Side-chain replacements in a nanobody directed at a Cytophagales RES domain-containing protein

Target sequence: MKVYRILKEPYWHDPLSVIGAEIAGGRWNPPGIGILYTSTSPALALLETMVHFPRVSYDQLPRLRLFTLDIPDGEVRWIHPDFLPADWAHPTALPITQQVLMEWLQHPVDFGLGLPSAVMDLSYNILLHPRHPLYQTITIVGEQNIALDKRLWTSS

Starting nanobody sequence: EVQLVESGGGLVQPGGSLRLSCAASGRINSIDTMGWFRQAPGQEREFVALIFIGGSFTDYSDSAKGRFTISRDNAKNTVYLQMNSLKPEDTGVYFCAAQLSDDPNRLYWGQGTQVTVSS

Structure prediction before any mutation:
């Protein structure tokens, strides 16, 4: 199956690196544990990237590259949002959501987890575990520079 | 298509125990996750517990932790909810739910089994 990851220019050399998530943490992992964050579509990957953009003018936005990854079919386990705490998408829930997957983060029986996007309803991101044996089977099957449409970014 | 049939509900005294069962049939090889929800009269349906069918990951609501245990029997395609130290607040209809790998935005539901905790 295809999954998508957008990276800013300094990170294009290693699109499968989990170091950023390990240092800073993410919604689903605390600092100290590296996980690869991907999206089920390019549009979702863009939205997930945009919510972390600096408050700068369009011309000062970071340059972006879209990576298309191929992963084995049937190796992603999905979690419906109804299985999550009621306020999981709220920014103040990060301490809770960073701990909810701790058993999998420490002992990855499954290769990947499909988790709801906090940015776009009915859409899923896919977390891939770097210590799972199948991580070495990920292939980069596409790589392209992308530009954000100017209408999507207004600075005031 | 997946069909889920719950059983094991009933009337029990406070402090008692019940074991709920959820038998799955149909496209069982596509099931990623199963779980239990409950609905008290006049309340919204609430999460109780989940289990990954292919792995050992489980999770519980705060009200269920320490009292309830979700488990599975792969040979019978059945998921269980062992409920201990039951309280009147646990009264409600308990629903089994399943999520399939090919439609992650849809939950499949059983018809529910009634649990009543009263003296």
């Amino acid at each position: 199956m295809k999954v998508y990851r957008i990276l800013k220019e300094p990170y294009w050399h290693d699109p499968l690196s989990v170091i950023g998530a390990e240092i800073a943490g993410g919604r689903w992992n605390p600092p100290g544990i590296g996980i690869l964050y991907t999206s089920t579509s390019p549009a979702l990957a863009l939205l997930e990237t945009m919510v972390h953009f600096p408050r700068v003018s369009y011309d000062q936005l970071p340059r972006l590259r879209l990576f298309t990854l191929d992963i084995p079919d049937g190796e992603v386990r999905w979690i419906h949002p109804d299985f999550l705490p009621a306020d999981w998408a709220h920014p103040t829930a990060l301490p809770i959501t960073q701990q909810v997957l701790m058993e999998w983060l420490q002992h990855p029986v499954d290769f990947g987890l499909g988790l709801p996007s906090a940015v776009m309803d009915l859409s899923y991101n896919i977390l891939l575990h770097p210590r799972h044996p199948l991580y070495q089977t990920i292939t980069i099957v596409g790589e392209q520079n992308i530009a954000l449409d100017k209408r999507l970014w207004t600075s005031s | 298509e997946v069909q889920l049939v719950e059983s094991g509900g009933g009337l029990v005294q406070p402090g008692g125990s019940l074991r709920l069962s959820c038998a799955a049939s149909g496209r069982i090889n596509s099931i990623d996750t199963m779980g239990w929800f409950r609905q008290a009269p006049g309340q919204e349906r609430e999460f109780v517990a989940l289990i990954f069918i292919g792995g050992s990951f489980t999770d519980y609501s705060d009200s269920a932790k320490g009292r309830f245990t979700i488990s599975r029997d792969n040979a019978k395609n059945t998921v269980y909810l062992q409920m201990n130290s039951l309280k009147p607040e646990d009264t409600g209809v308990y629903f089994c739910a399943a999520q399939l790998s090919d439609d992650p935005n849809r939950l499949y539901w059983g018809q529910g089994t009634q649990v009543t905790v009263s003296s």

The site comprises target strand residues V76 to I79, L113 and Y124, helical residues D82, F83, V100, L101, E103 and W104, and loop residues H80, V109, D110 and L122. Initially, the nanobody's CDR1 meets R77, W78 and F83, while CDR2 reaches R77, I79, F83, L101, E103 and L113. CDR3 lies along W78 to F83 and against L122 and Y124, and framework residues F37 and F47 rest on F83. Numbering is sequential along each chain, not by an antibody scheme. All structures are computed, and binding changes are judged by a predicted score rather than by experiment.

Variant 1. I31K alters a CDR1 residue with no steady target contact, and Q99N shortens a CDR3 residue that packs on target W78, I79 and H80 and hydrogen-bonds to the H80 backbone. The variant is far superior by the score and becomes the working design. K31 forms salt bridges with target E75 and D110, while N99 keeps the H80 bond and packs on H80 and F83. Binder residues 30 to 32 gain backbone hydrogen bonds to R77, although T33 and N105 each lose a bond. Charge pairing and a closer CDR1 fit may both contribute.

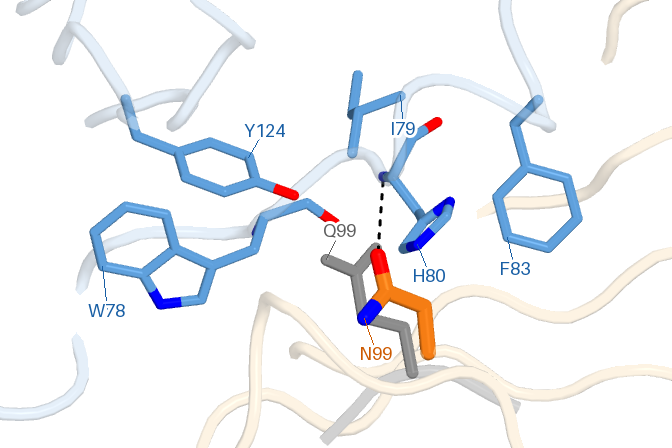
Q99N near target W78, I79, H80 and F83, with the old side chain gray, the new one orange and target residues blue. Each close-up shows one of several predicted models, with close polar atoms joined by dashes; only those that persist from model to model count as bonds in the text.

Variant 2. F52N changes a CDR2 ring that packs on target R77, I79 and L113. In CDR3, S101I and P104Y replace residues whose backbones bond to W78 and Y124, respectively, with the proline also packing on both. By the score, the result is far inferior. No reliable pose emerges; lost nonpolar packing or a disturbed CDR3 shape could be responsible.

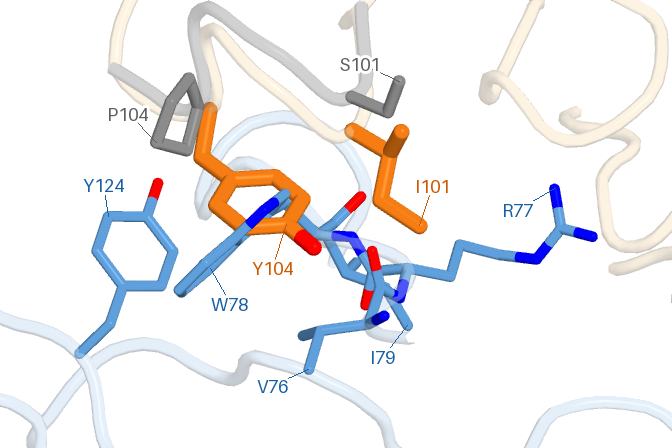
P104Y and S101I laid onto the earlier design's pose, near target V76 to I79 and Y124.

Variant 3. G35F enlarges a CDR1 position that grazes target F83, and P104V replaces the proline against W78 and Y124. This pair proves far inferior. The nanobody cannot be placed confidently, perhaps because a phenyl ring crowds F83 or because CDR3 needs proline's rigidity.

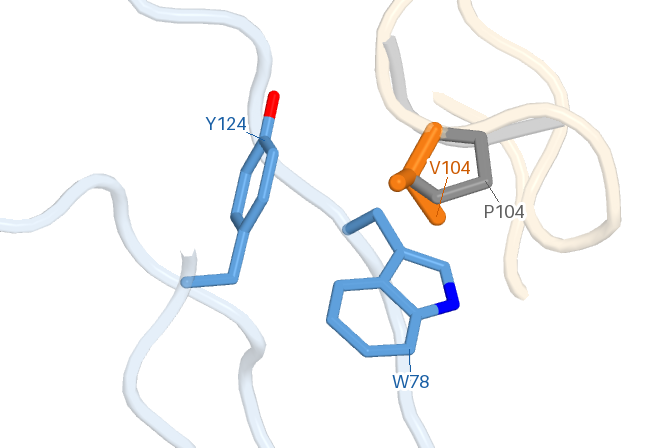
P104V laid onto the earlier design's pose, beside target W78 and Y124.

Variant 4. L107Y acts alone on the CDR3 leucine that packs against target H80, D82 and F83. The score rates it far inferior, and its binding pose is uncertain. A larger, rigid ring with a hydroxyl probably fits poorly in the space leucine fills.

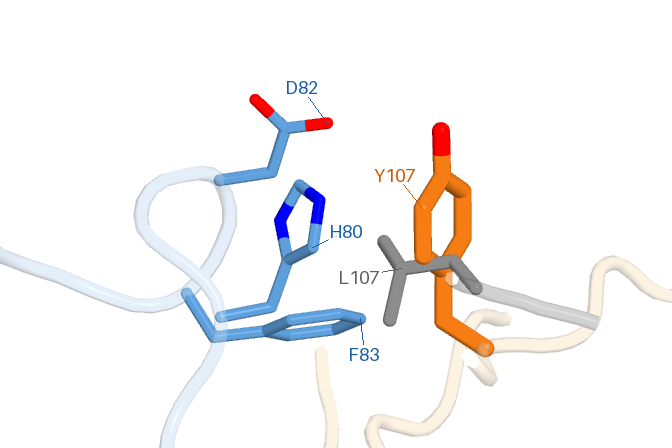
L107Y beside target H80, D82 and F83.

Variant 5. S30K changes a CDR1 residue whose backbone bonds to target R77, and F52Y adds a hydroxyl to the ring against R77, I79 and L113. The variant is far inferior to the working design. With no dependable pose, both a positive charge near R77 and a buried hydroxyl remain possible causes.

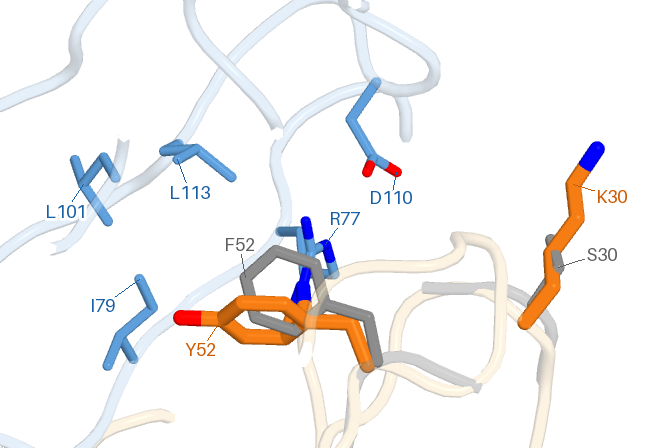
F52Y and S30K with target R77, I79, L101, D110 and L113.

Variant 6. S56D puts an acid at a CDR2 position that only brushes target E103. The score is essentially unchanged, and the working design stays. D56 is just as peripheral, which probably explains why a like charge is tolerated.

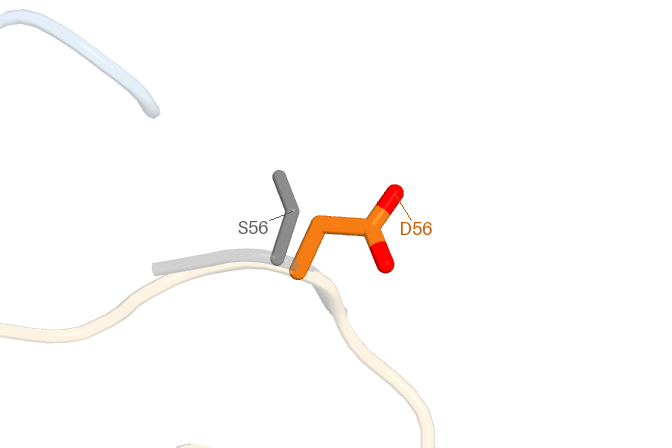
S56D, with no target residue near enough to be drawn.

Variant 7. S56G removes that same CDR2 side chain. In CDR3, S101N changes the residue backbone-bonded to target W78, and R106K changes one in marginal contact with H80. Together they are superior by the score, and all are carried forward. G56 lightly touches E103 and V109, N101 skims V76 to W78 without the former bond, and K106 stays marginal. These contacts do not explain the gain.

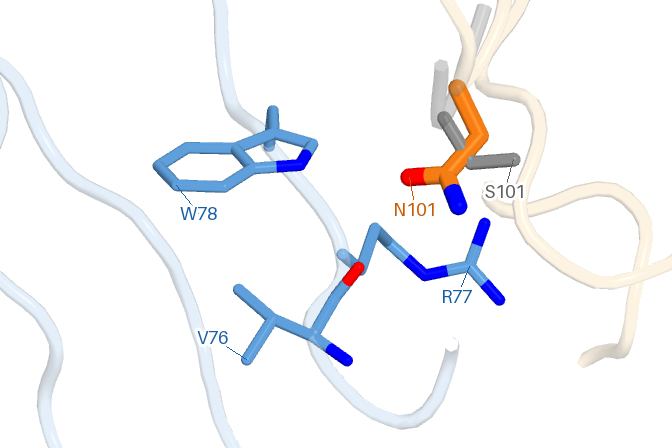
S101N beside target V76, R77 and W78.

Variant 8. S30Y enlarges the residue backbone-bonded to target R77, while F52G deletes the ring on R77, I79 and L113. A far inferior score follows. Y30 keeps its bond and N101 gains one to W78, but G52 scarcely reaches R77, and binder F57 leaves E103. The uncovered nonpolar patch is the likeliest cost, though the replacements are not tested separately.

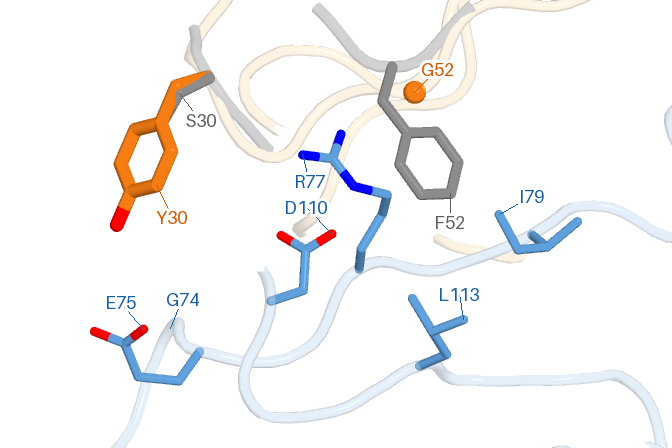
F52G and S30Y with target E75, R77, I79, D110 and L113.

Variant 9. G35S and G56A add small side chains to glycines that lie at the edge of contact, the first with target F83 and the second with E103 and V109. The combination is far inferior by the score and yields no trustworthy pose. Since position 56 has accepted both serine and aspartate, crowding at position 35 is the stronger suspect.

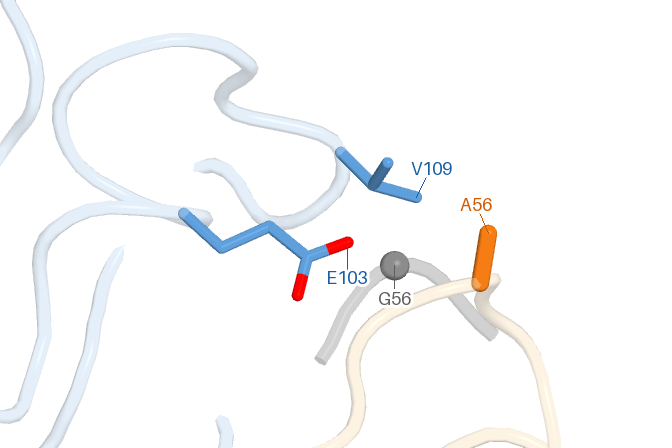
G56A beside target E103 and V109.

Variant 10. K31R changes the lysine that contacts target E75, R77 and D110, and T33I enlarges a CDR1 residue on F83. N99L removes the amide that bonds to the H80 backbone and packs on H80 and F83. By the score, this variant is far inferior. Its placement is unresolved, but leucine cannot supply the amide's hydrogen bond, and added bulk in CDR1 may also interfere.

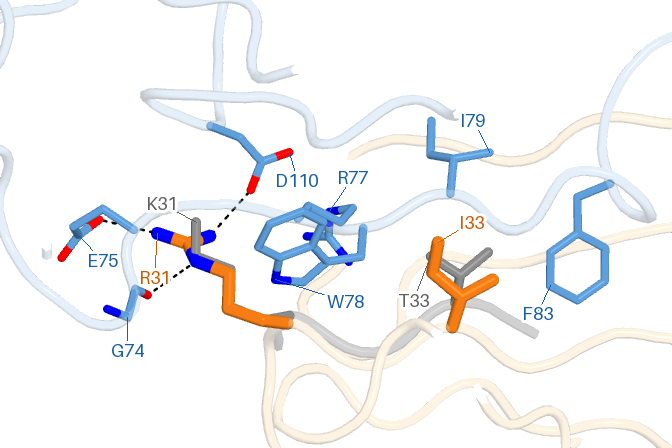
K31R and T33I with target E75, R77 to I79, F83 and D110.

Variant 11. S30W alters the residue bonded to target R77, L50I reshapes a CDR2 contact with F83, and N99V replaces the amide bonded to H80. The outcome is far inferior. W30 and I50 retain those contacts, and V99 still packs on H80 and F83, but its hydrogen bond is gone and binder T33 loses F83. This suggests that packing alone is insufficient at position 99, without isolating the cause.

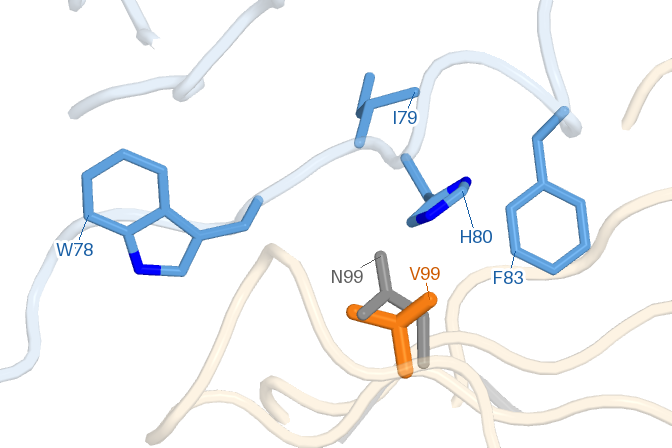
N99V with target W78, I79, H80 and F83.

Variant 12. T33V exchanges a hydroxyl for a methyl group in the CDR1 residue that packs on target F83. It is superior by the score and joins the working design. V33 packs on both R77 and F83, although binder K31 now sits near the like-charged R77. A nonpolar side chain of threonine's size apparently suits this aromatic neighborhood.

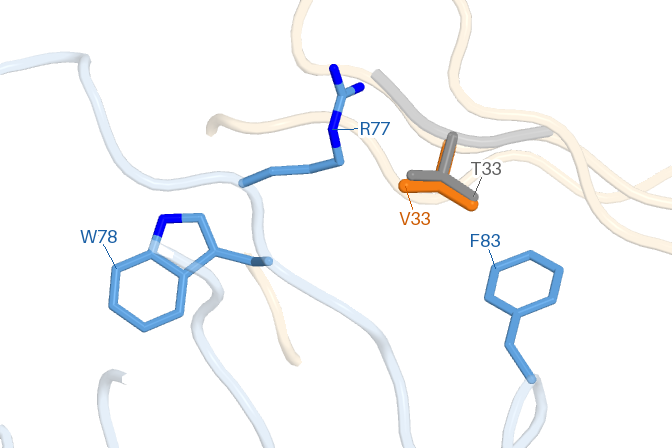
T33V beside target R77, W78 and F83.

Variant 13. G55A adds a methyl group in CDR2, where glycine faintly contacts target R77 and V109. The score stays about level, so the replacement is not kept. A55 packs on V109 while binder F57 loses L101, and the two effects may cancel.

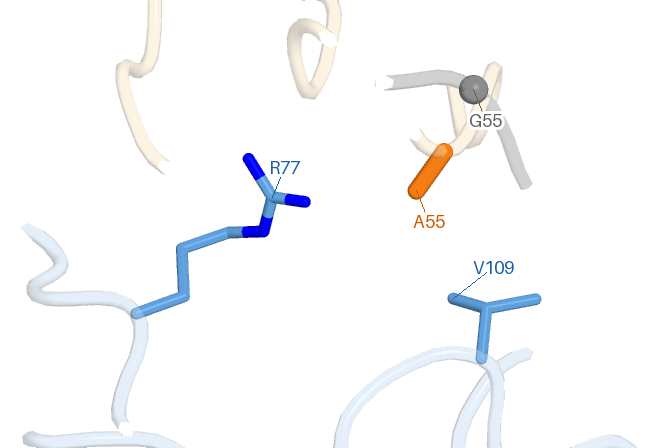
G55A beside target R77 and V109.

Variant 14. K31L replaces the lysine that packs on target E75 and R77 and forms a salt bridge with D110. D32S changes its neighbor, whose backbone bonds to R77. The pair scores as superior and is adopted. L31 hardly touches R77, while S32 keeps its bond and adds one to the W78 backbone, as does N99. Binder V33 shifts from R77 to I79, A97 meets F83 as F47 leaves it, and S30 loses its R77 bond. Better hydrogen bonding along the strand and relief of repulsion with R77 plausibly outweigh the lost salt bridge.

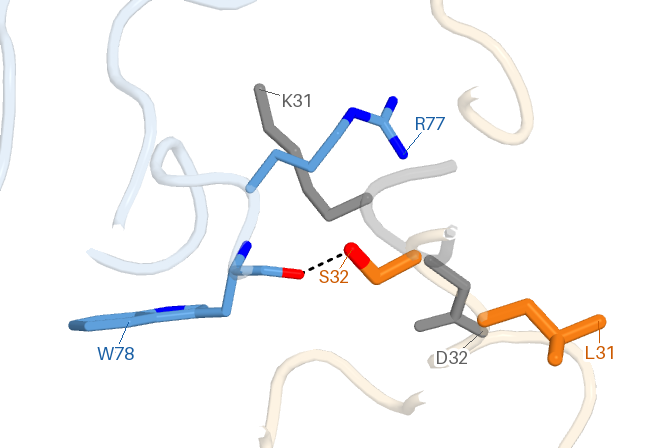
K31L and D32S near target R77 and W78, with the old binder laid onto the new pose.

Variant 15. D59E lengthens a CDR2 residue that grazes target V100, and L107A trims the leucine on H80, D82 and F83. The score marks this variant as far inferior, and no convincing pose is found. Alanine probably leaves a gap; taken with L107Y, this points to a size requirement, although D59E may contribute.

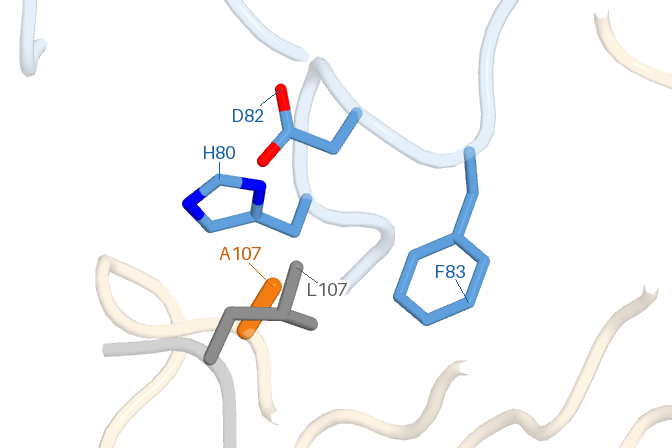
L107A beside target H80, D82 and F83.

Variant 16. F52L replaces the ring on target R77, I79 and L113. In CDR3, N105L replaces an asparagine that hydrogen-bonds to H80, L122 and Y124, and K106H alters a slight contact with H80. The variant is far inferior by the score. L52 no longer reaches L113, and H106 remains peripheral. L105 keeps the backbone bond to H80 and packs on P81, L122 and Y124, but loses the other two bonds. These losses seem to outweigh new contacts made by binder L31, F57 and T58.

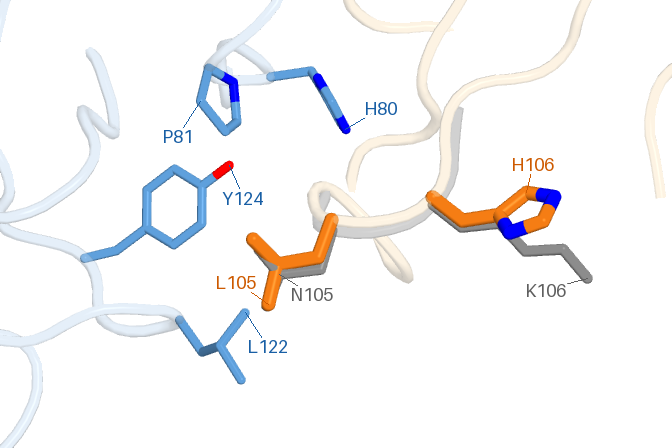
N105L and K106H with target H80, P81, L122 and Y124.

The best design overall is variant 14, which carries I31L, D32S, T33V, S56G, Q99N, S101N and R106K relative to the start. It is far superior to the starting nanobody by the score, and its interface is predicted with confidence.

Final nanobody sequence: EVQLVESGGGLVQPGGSLRLSCAASGRINSLSVMGWFRQAPGQEREFVALIFIGGGFTDYSDSAKGRFTISRDNAKNTVYLQMNSLKPEDTGVYFCAANLNDDPNKLYWGQGTQVTVSS

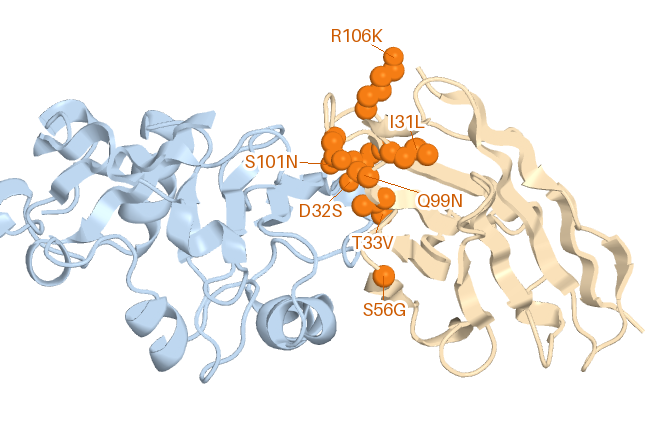
The final complex, with the target pale blue, the binder pale orange and side chains that differ from the start as orange spheres.

The predictions favor a binder that hydrogen-bonds to the target backbone and covers the adjacent nonpolar surface. Short polar side chains serve the first purpose: S32, N99 and N101 address target W78 and H80, and N105 addresses L122 and Y124. For the second, binder V33, F37, L50, A97 and L107 surround target F83, F52 covers R77, I79 and L113, F57 rests on L101 and E103, and P104 meets W78 and Y124. Salt bridges from CDR1 appear dispensable, and positions 55 and 56 allow some variation.

The predictions disfavor tyrosine at binder position 107. Less certainly, because these replacements come only in combinations, they argue against shrinking L107, replacing F52 or P104, enlarging S30 or G35, and trading N99 or N105 for nonpolar residues.